The target was an acyl-CoA thioesterase from an unclassified Thalassotalea: MTNTTQPLKDKDKDSYRYFFPITTRWMDNDMFGHVNNVNYYSFFDTVINQFLIEYAGFEPNNSQQIGFIVSSQCQYFHSLCYPEKLIGAVRVNRIGNSSVQYGVAIFKEHSNCAAATGQLTHVFVNRTTQTPESINEQMRAAMQRAMTNKDVYGE

The starting binder was a nanobody, numbered sequentially along its chain: QVQLQESGGGLVQPGGSLRLSCAASGSTGRLVLSGWYRQDPGKGRELVALIYSDGSTYYAGSVKGRFTISRDNAKNTVYLEMSSLKPEDTAVYYCNALYRDSSYRTSEFWGQGTQVTVSS

Here is the predicted structure of the unmutated complex.
């Protein structure tokens, strides 16, 4: 059943679970008047961490499990620029024992089609030993709530 | 503002059955998912079951085959049918729901909890 519309599902607002406003800044634009590609990863990282803090019980200064980014990808479809109002979106694509892959996207405030999409993977480690360990129960439950229905999105 | 009201908890013997209900009122957005969590004294809340707006479900391994989550859209009520209950299922059970408004903002709501006690 999977078809060439897989990227279109990633661009659809309804394929994401959590949404956070993103305020662009004057300095986000490069000299050509468009948001520099580097800033898209900043947007993605911010959205993922806002999800973890607000819904998954992550406390950046106190939590014993912390996530390290081990891979990231971004696809760009439409240019963005200051002072556009944006919305960042996140879902969880897959949860492993110590790892989680997020799907992320950036939308103009009133658009239903993403300007950019990305995939980022965290590996969770013990803050003290810095070794990977199983994602704790509270955080795993929040990630499960953020998962898309696999039956809807298939292979 | 959504309010979730749990009911159906109580005392039951091992091997028995209970049906929990979670009625939602004050809905102002589109339901994304509903779920049941439980909490043992001194521990965090554990996910028990989820039901998504399309009807698909998820169950924690410890309850698969014994618990069934369902939803009655006409009554805005989510059910957890629990069978073959064990002392380990004793906990306060909480209903949870996620809603999305027309601005795509996600809101999370919790009930106040209902006690389930499985006496040995």
């Amino acid at each position: 059943m999977t078809n060439t519309t897989q990227p279109l599902k990633d661009k659809d607002k309804d394929s994401y679970r959590y949404f956070f406003p993103i305020t662009t800044r004057w300095m986000d634009n490069d000299m050509f008047g468009h948001v520099n590609n580097v800033n898209y990863y900043s947007f993605f990282d911010t959205v993922i961490n806002q999800f973890l803090i607000e819904y998954a019980g992550f406390e950046p200064n106190n939590s014993q499990q912390i996530g390290f980014i081990v891979s990231s990808q971004c696809q760009y479809f439409h240019s963005l620029c200051y002072p556009e109002k944006l919305i960042g979106a996140v879902r969880v694509n897959r949860i492993g024992n110590s790892s989680v892959q997020y799907g992320v996207a950036i939308f103009k405030e009133h658009s239903n089609c993403a300007a950019a999409t990305g995939q980022l993977t965290h590996v969770f480690v013990n803050r003290t030993t810095q070794t990977p360990e199983s994602i704790n129960e509270q955080m795993r439950a929040a990630m499960q709530r953020a998962m898309t229905n696999k039956d809807v999105y298939g292979e | 503002q959504v309010q979730l009201q749990e009911s159906g908890g109580g005392l039951v013997q091992p091997g028995g059955s209970l049906r929990l209900s979670c009625a939602a009122s004050g809905s102002t957005g589109r339901l994304v998912l509903s779920g049941w969590y439980r909490q043992d004294p001194g521990k965090g809340r554990e996910l028990v079951a989820l039901i998504y707006s399309d009807g698909s479900t998820y169950y924690a391994g410890s309850v698969k085959g014994r618990f069934t989550i369902s939803r009655d859209n006409a009554k805005n009520t989510v059910y957890l049918e629990m069978s073959s209950l064990k002392p380990e299922d004793t906990a306060v059970y909480y209903c949870n729901a996620l809603y999305r408004d027309s601005s795509y903002r996600t809101s999370e709501f919790w009930g106040q909890g209902t006690q389930v006690t499985v006496s040995s």

All structures and effects on binding described here came from computed models of the complex, and none was measured.

## Variant 1: positions 52, 58 and 100

Three binder replacements together, Y to W at position 52, Y to A at position 58 and R to K at position 100, were predicted to weaken binding. In CDR2, Y52 had rested against target R17, and Y58 had hydrogen-bonded to target Q144. In CDR3, R100 had formed a salt bridge with target D14, bonded to the target's Y16 backbone and touched its F19. The variant could not be placed reliably, and no single replacement could be blamed. The starting design remained the template, the design on which the next replacements were made.

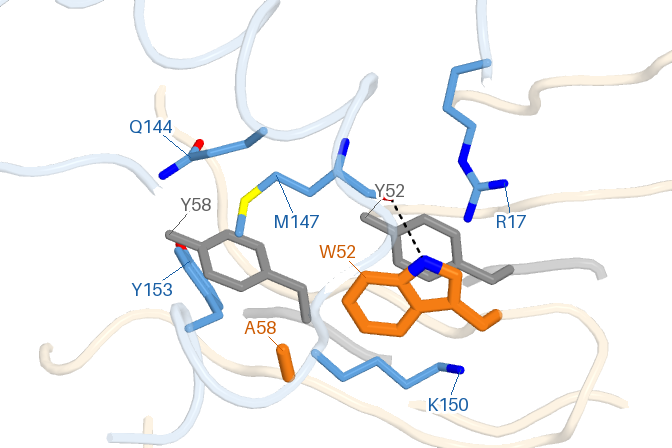
Y to W at position 52 and Y to A at position 58, with old side chains gray, new ones orange, and target residues, including R17, Q144 and M147, blue. These views use one predicted model apiece and draw its polar contacts as dashes; the text goes by what most predictions agree on, which may be fewer bonds.

## Variant 2: positions 33, 54 and 98

Following L to R at position 33, D to T at position 54 and L to I at position 98, the binder was expected to bind less tightly. Its L33 had lain against target R145, D54 had hydrogen-bonded to target N149, and L98 had contacted target Y18. No dependable binding arrangement emerged. An arginine beside target R145 may have been repelled, but that replacement was not tested alone. The template was kept.

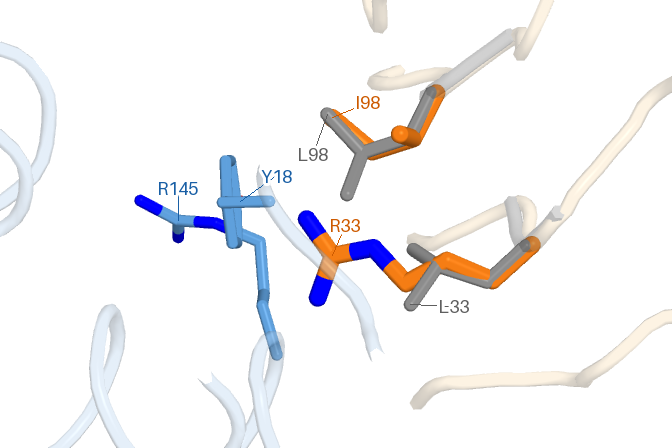
L to R at position 33 and L to I at position 98, overlaid on the template's pose near target Y18 and R145.

## Variant 3: position 56

With S to F at position 56, the complex was predicted to be less stable. The small CDR2 serine had touched and hydrogen-bonded to target N149. Phenylalanine lacks the hydroxyl and needs much more room, either of which could have mattered, though the variant's placement was too uncertain to tell. Serine stayed.

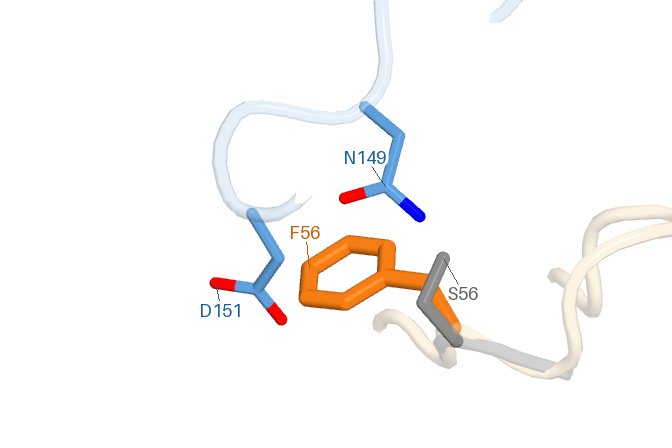
S to F at position 56, overlaid on the template's pose beside target N149 and D151.

## Variant 4: position 53

For the binder carrying S to E at position 53, predicted association was strongly favored over the template. Neither residue made a lasting target contact from this CDR2 position, but other contacts shifted. Binder L47 gained packing with target A141, and binder L50 with target Q144. Binder Y52 also gained a hydrogen bond to Q144, while Y58 lost its own. The glutamate may have acted indirectly, altering how this face settled against the target helix. This variant became the template.

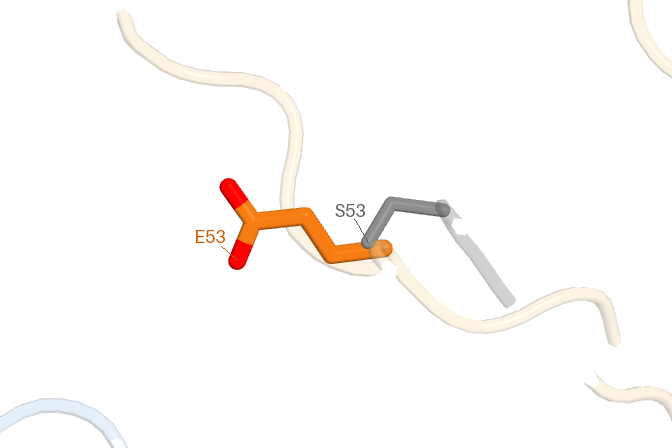
S to E at position 53, with no target residue near enough to be drawn.

## Variant 5: position 100

Once R to Y at position 100 was made, the binder was predicted to grip more loosely than the template. Arginine had by now been bonding to the backbone of target Y16 and R17 while touching F19. Tyrosine preserved all of this and added packing against R17, and binder T106 gained a hydrogen bond to target Y55. The contacts therefore did not explain the decline, and the replacement was dropped.

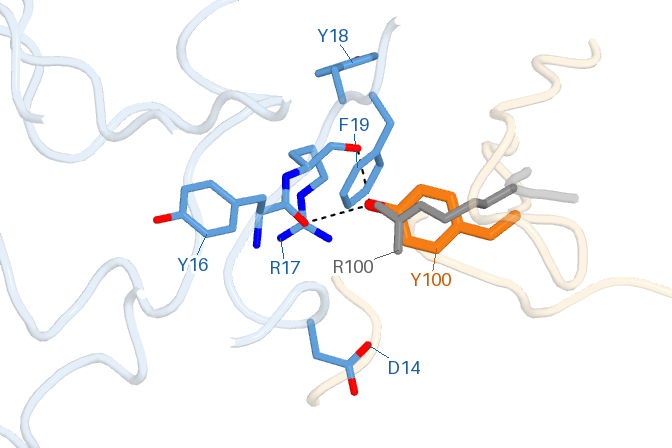
R to Y at position 100, among target D14, Y16, R17, Y18 and F19.

## Variant 6: position 50

L to Y at position 50 was predicted to weaken binding greatly. This CDR2 leucine had fitted against Q144 and R145 of the target helix, and with tyrosine the model found no convincing fit. The larger, rigid ring probably crowded a spot suited to a compact aliphatic side chain. The template kept its leucine.

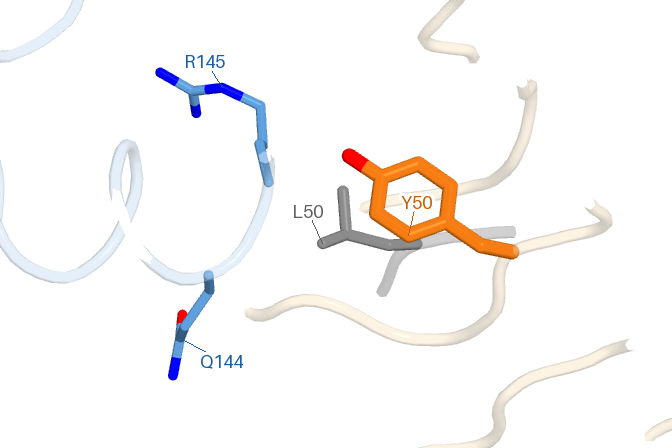
L to Y at position 50, next to target Q144 and R145.

## Variant 7: position 56

Following S to N at position 56, the binder was expected to bind far less tightly. Serine only grazed target N149 in this template, as did asparagine, but the hydrogen bond from binder Y52 to target Q144 disappeared. Taken with the phenylalanine result, this suggested that larger side chains here disturbed the seating of CDR2. Serine was again retained.

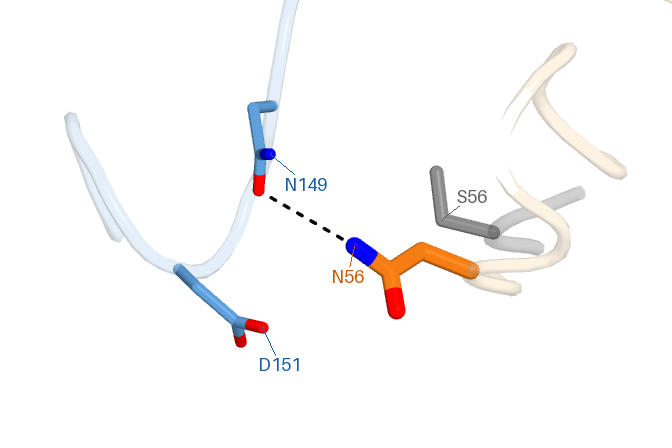
S to N at position 56, near target N149 and D151.

## Variant 8: position 100

With the binder given R to P at position 100, the modelled complex was much less stable. Arginine had held the backbone of target Y16 and R17 and leaned on F19, whereas the proline variant had no trustworthy placement. Proline cannot donate hydrogen bonds and restricts the backbone, so it plausibly spoiled the fit of CDR3 along the target strand. The template was unchanged.

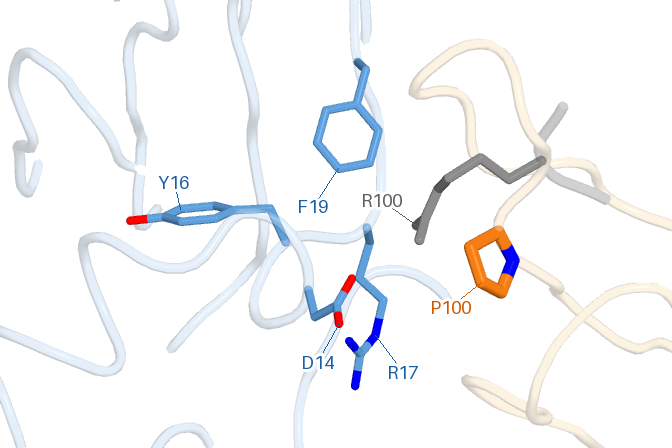
R to P at position 100, with target D14, Y16, R17 and F19.

## Variant 9: position 52

For the binder carrying Y to R at position 52, computed association was favored over the template. Tyrosine had hydrogen-bonded to the side chain and backbone of target Q144. Arginine did the same, but also bonded to the backbone of target M147 and lay against M147 and T148. Elsewhere, binder R100 regained its salt bridge with target D14 and lost its bond to the target's R17 backbone, while binder L47 lost contact with Q144.

A long, flexible hydrogen-bond donor seemed to suit the backbone carbonyls where the target helix ends, enough to outweigh the like charge of nearby target R17. This variant became the template.

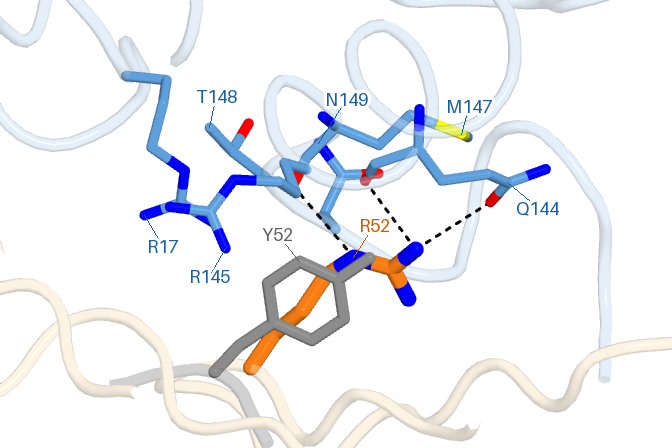
Y to R at position 52, with target residues including R17, Q144, M147 and T148.

## Variant 10: position 33

Once L to M at position 33 was made, the predicted grip was far looser than the template's. The CDR1 leucine had sat against target R145, and the methionine variant gave no reliable complex to inspect. Both side chains are hydrophobic, so leucine's shorter, branched shape may have been what mattered. That would also fit the earlier variant containing arginine here. Leucine stayed.

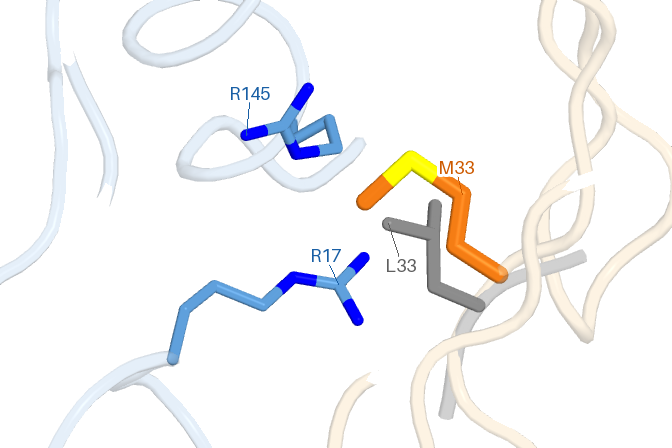
L to M at position 33, near target R17 and R145.

## Variant 11: position 58

Y to Q at position 58 sharply weakened predicted binding. Tyrosine had pressed against target Q144, which glutamine hardly reached. Binder L47 lost contact with target A141, R52 lost its bond to the target's Q144 backbone, and V32 lost its backbone bond to target R17. New packing, from binder V32 to R17 and from binder Y37 to target A141 and R145, did not compensate. The ring apparently helped to seat its neighbors on the helix, and the template kept it.

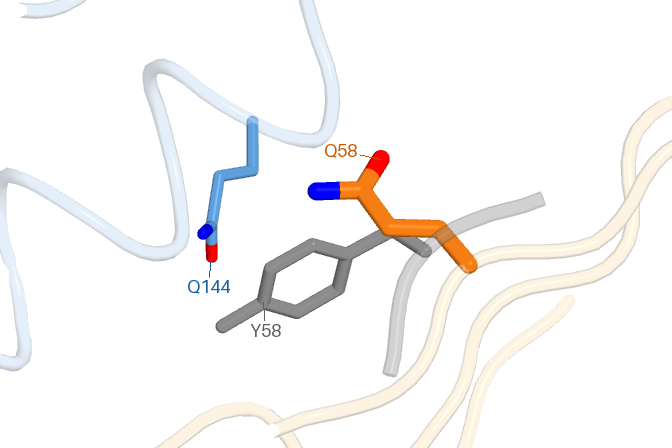
Y to Q at position 58, beside target Q144.

## Variant 12: position 32

Following V to R at position 32, the binder was expected to bind less tightly. The CDR1 valine had used its backbone to hydrogen-bond to target R17. Arginine touched R17 and bonded to its backbone, but also brought a positive charge close to it. Binder R52 meanwhile ceased to lie near R17 and lost its bond to the backbone of target M147. Repulsion and that lost bond may have outweighed the added packing. Valine was retained.

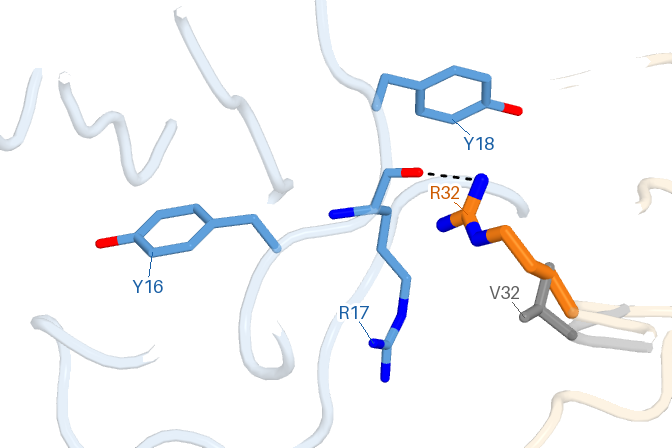
V to R at position 32, alongside target Y16, R17 and Y18.

## Variant 13: positions 28, 98 and 100

With T to S at position 28, L to D at position 98 and R to W at position 100, the complex was predicted to be more stable. Position 28 had no persistent target contact before or after. Binder L98 had packed against target R17 and Y18, while aspartate kept the R17 contact and formed salt bridges with target R17 and R145. Tryptophan gave up arginine's salt bridge to target D14 and its bond to the Y16 backbone, but spread across target D14, Y16, R17 and F19 and bonded to the R17 backbone. Binder V32 lost its bond to R17, and binder R52 was no longer close to that like charge.

An acid between target arginines and a broad ring on the strand were both plausible benefits, but neither was isolated. All three replacements entered the template.

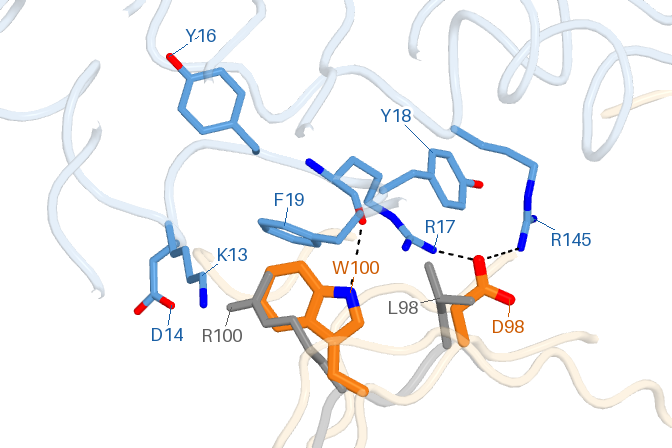
R to W at position 100 and L to D at position 98, with target residues including D14, R17, F19 and R145.

## Variant 14: position 28

For the binder carrying S to I at position 28, predicted association was about on par with the template. Neither side chain engaged the target consistently, which probably explained why this CDR1 position tolerated a larger, hydrophobic residue. The template kept serine.

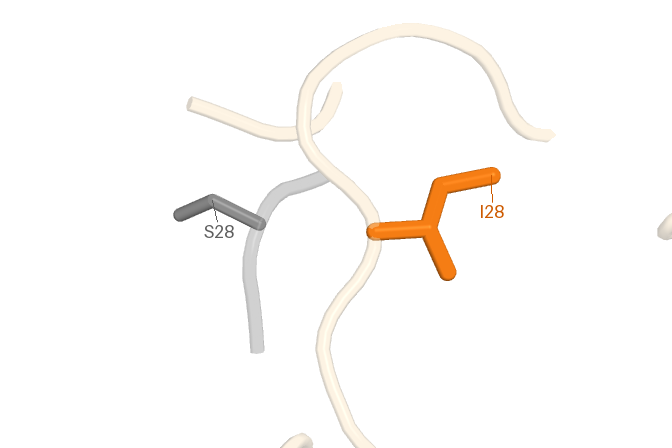
S to I at position 28, with no target residue close enough to show.

## Variant 15: position 58

Once Y to I at position 58 was made, the binder was predicted to grip much more loosely. Isoleucine still packed against target Q144. As with glutamine, however, binder L47 lost target A141, and binder R52 lost its bond to the Q144 backbone. Simply touching Q144 seemed insufficient without tyrosine's shape or reach, and the replacement was not carried forward.

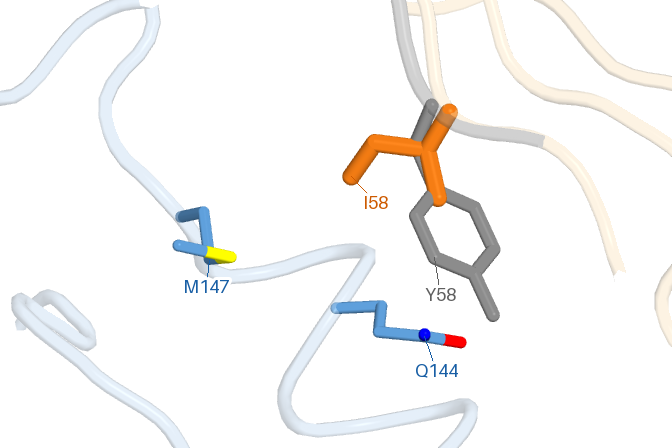
Y to I at position 58, near target Q144 and M147.

## What the predictions favored

The best design overall was variant 13: QVQLQESGGGLVQPGGSLRLSCAASGSSGRLVLSGWYRQDPGKGRELVALIREDGSTYYAGSVKGRFTISRDNAKNTVYLEMSSLKPEDTAVYYCNADYWDSSYRTSEFWGQGTQVTVSS

It carried T to S at position 28, Y to R at position 52, S to E at position 53, L to D at position 98 and R to W at position 100. Its interface was modelled with confidence, and its predicted binding was far better than the starting design's.

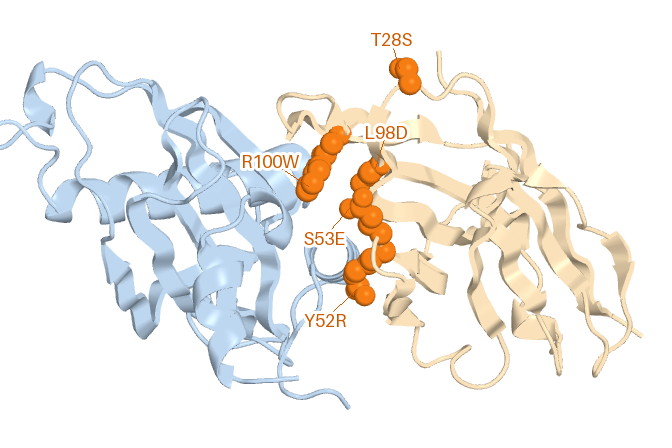
The whole final complex, with the target pale blue, the binder pale orange and side chains that differ from the start as orange spheres.

The predictions favored a binder that spanned the target's strand around R17 and its helix around R145. Binder acids D98 and E108 paired with R145, supported by hydrogen bonds from binder Y37 and N96, and D98 also paired with R17. On the helix, the preferred binder residues were compact leucines at 33 and 50, alongside L47, with tyrosine at 58 and arginine at 52 reaching the target backbone. Glutamate at 53 gave a large predicted gain without a direct contact.

On the strand side, binder W100 and Y104 laid aromatic rings against target F19, binder T106 engaged target R17 and Y18, and binder R30 paired with target D14. The evidence for D98 and W100 came only from a combined variant, and tyrosine at 100 showed that a ring alone was no guarantee.

The predictions argued against longer or bulkier residues at binder positions 33, 50 and 56, losing the tyrosine at 58, proline at 100, and arginine at 32 beside target R17.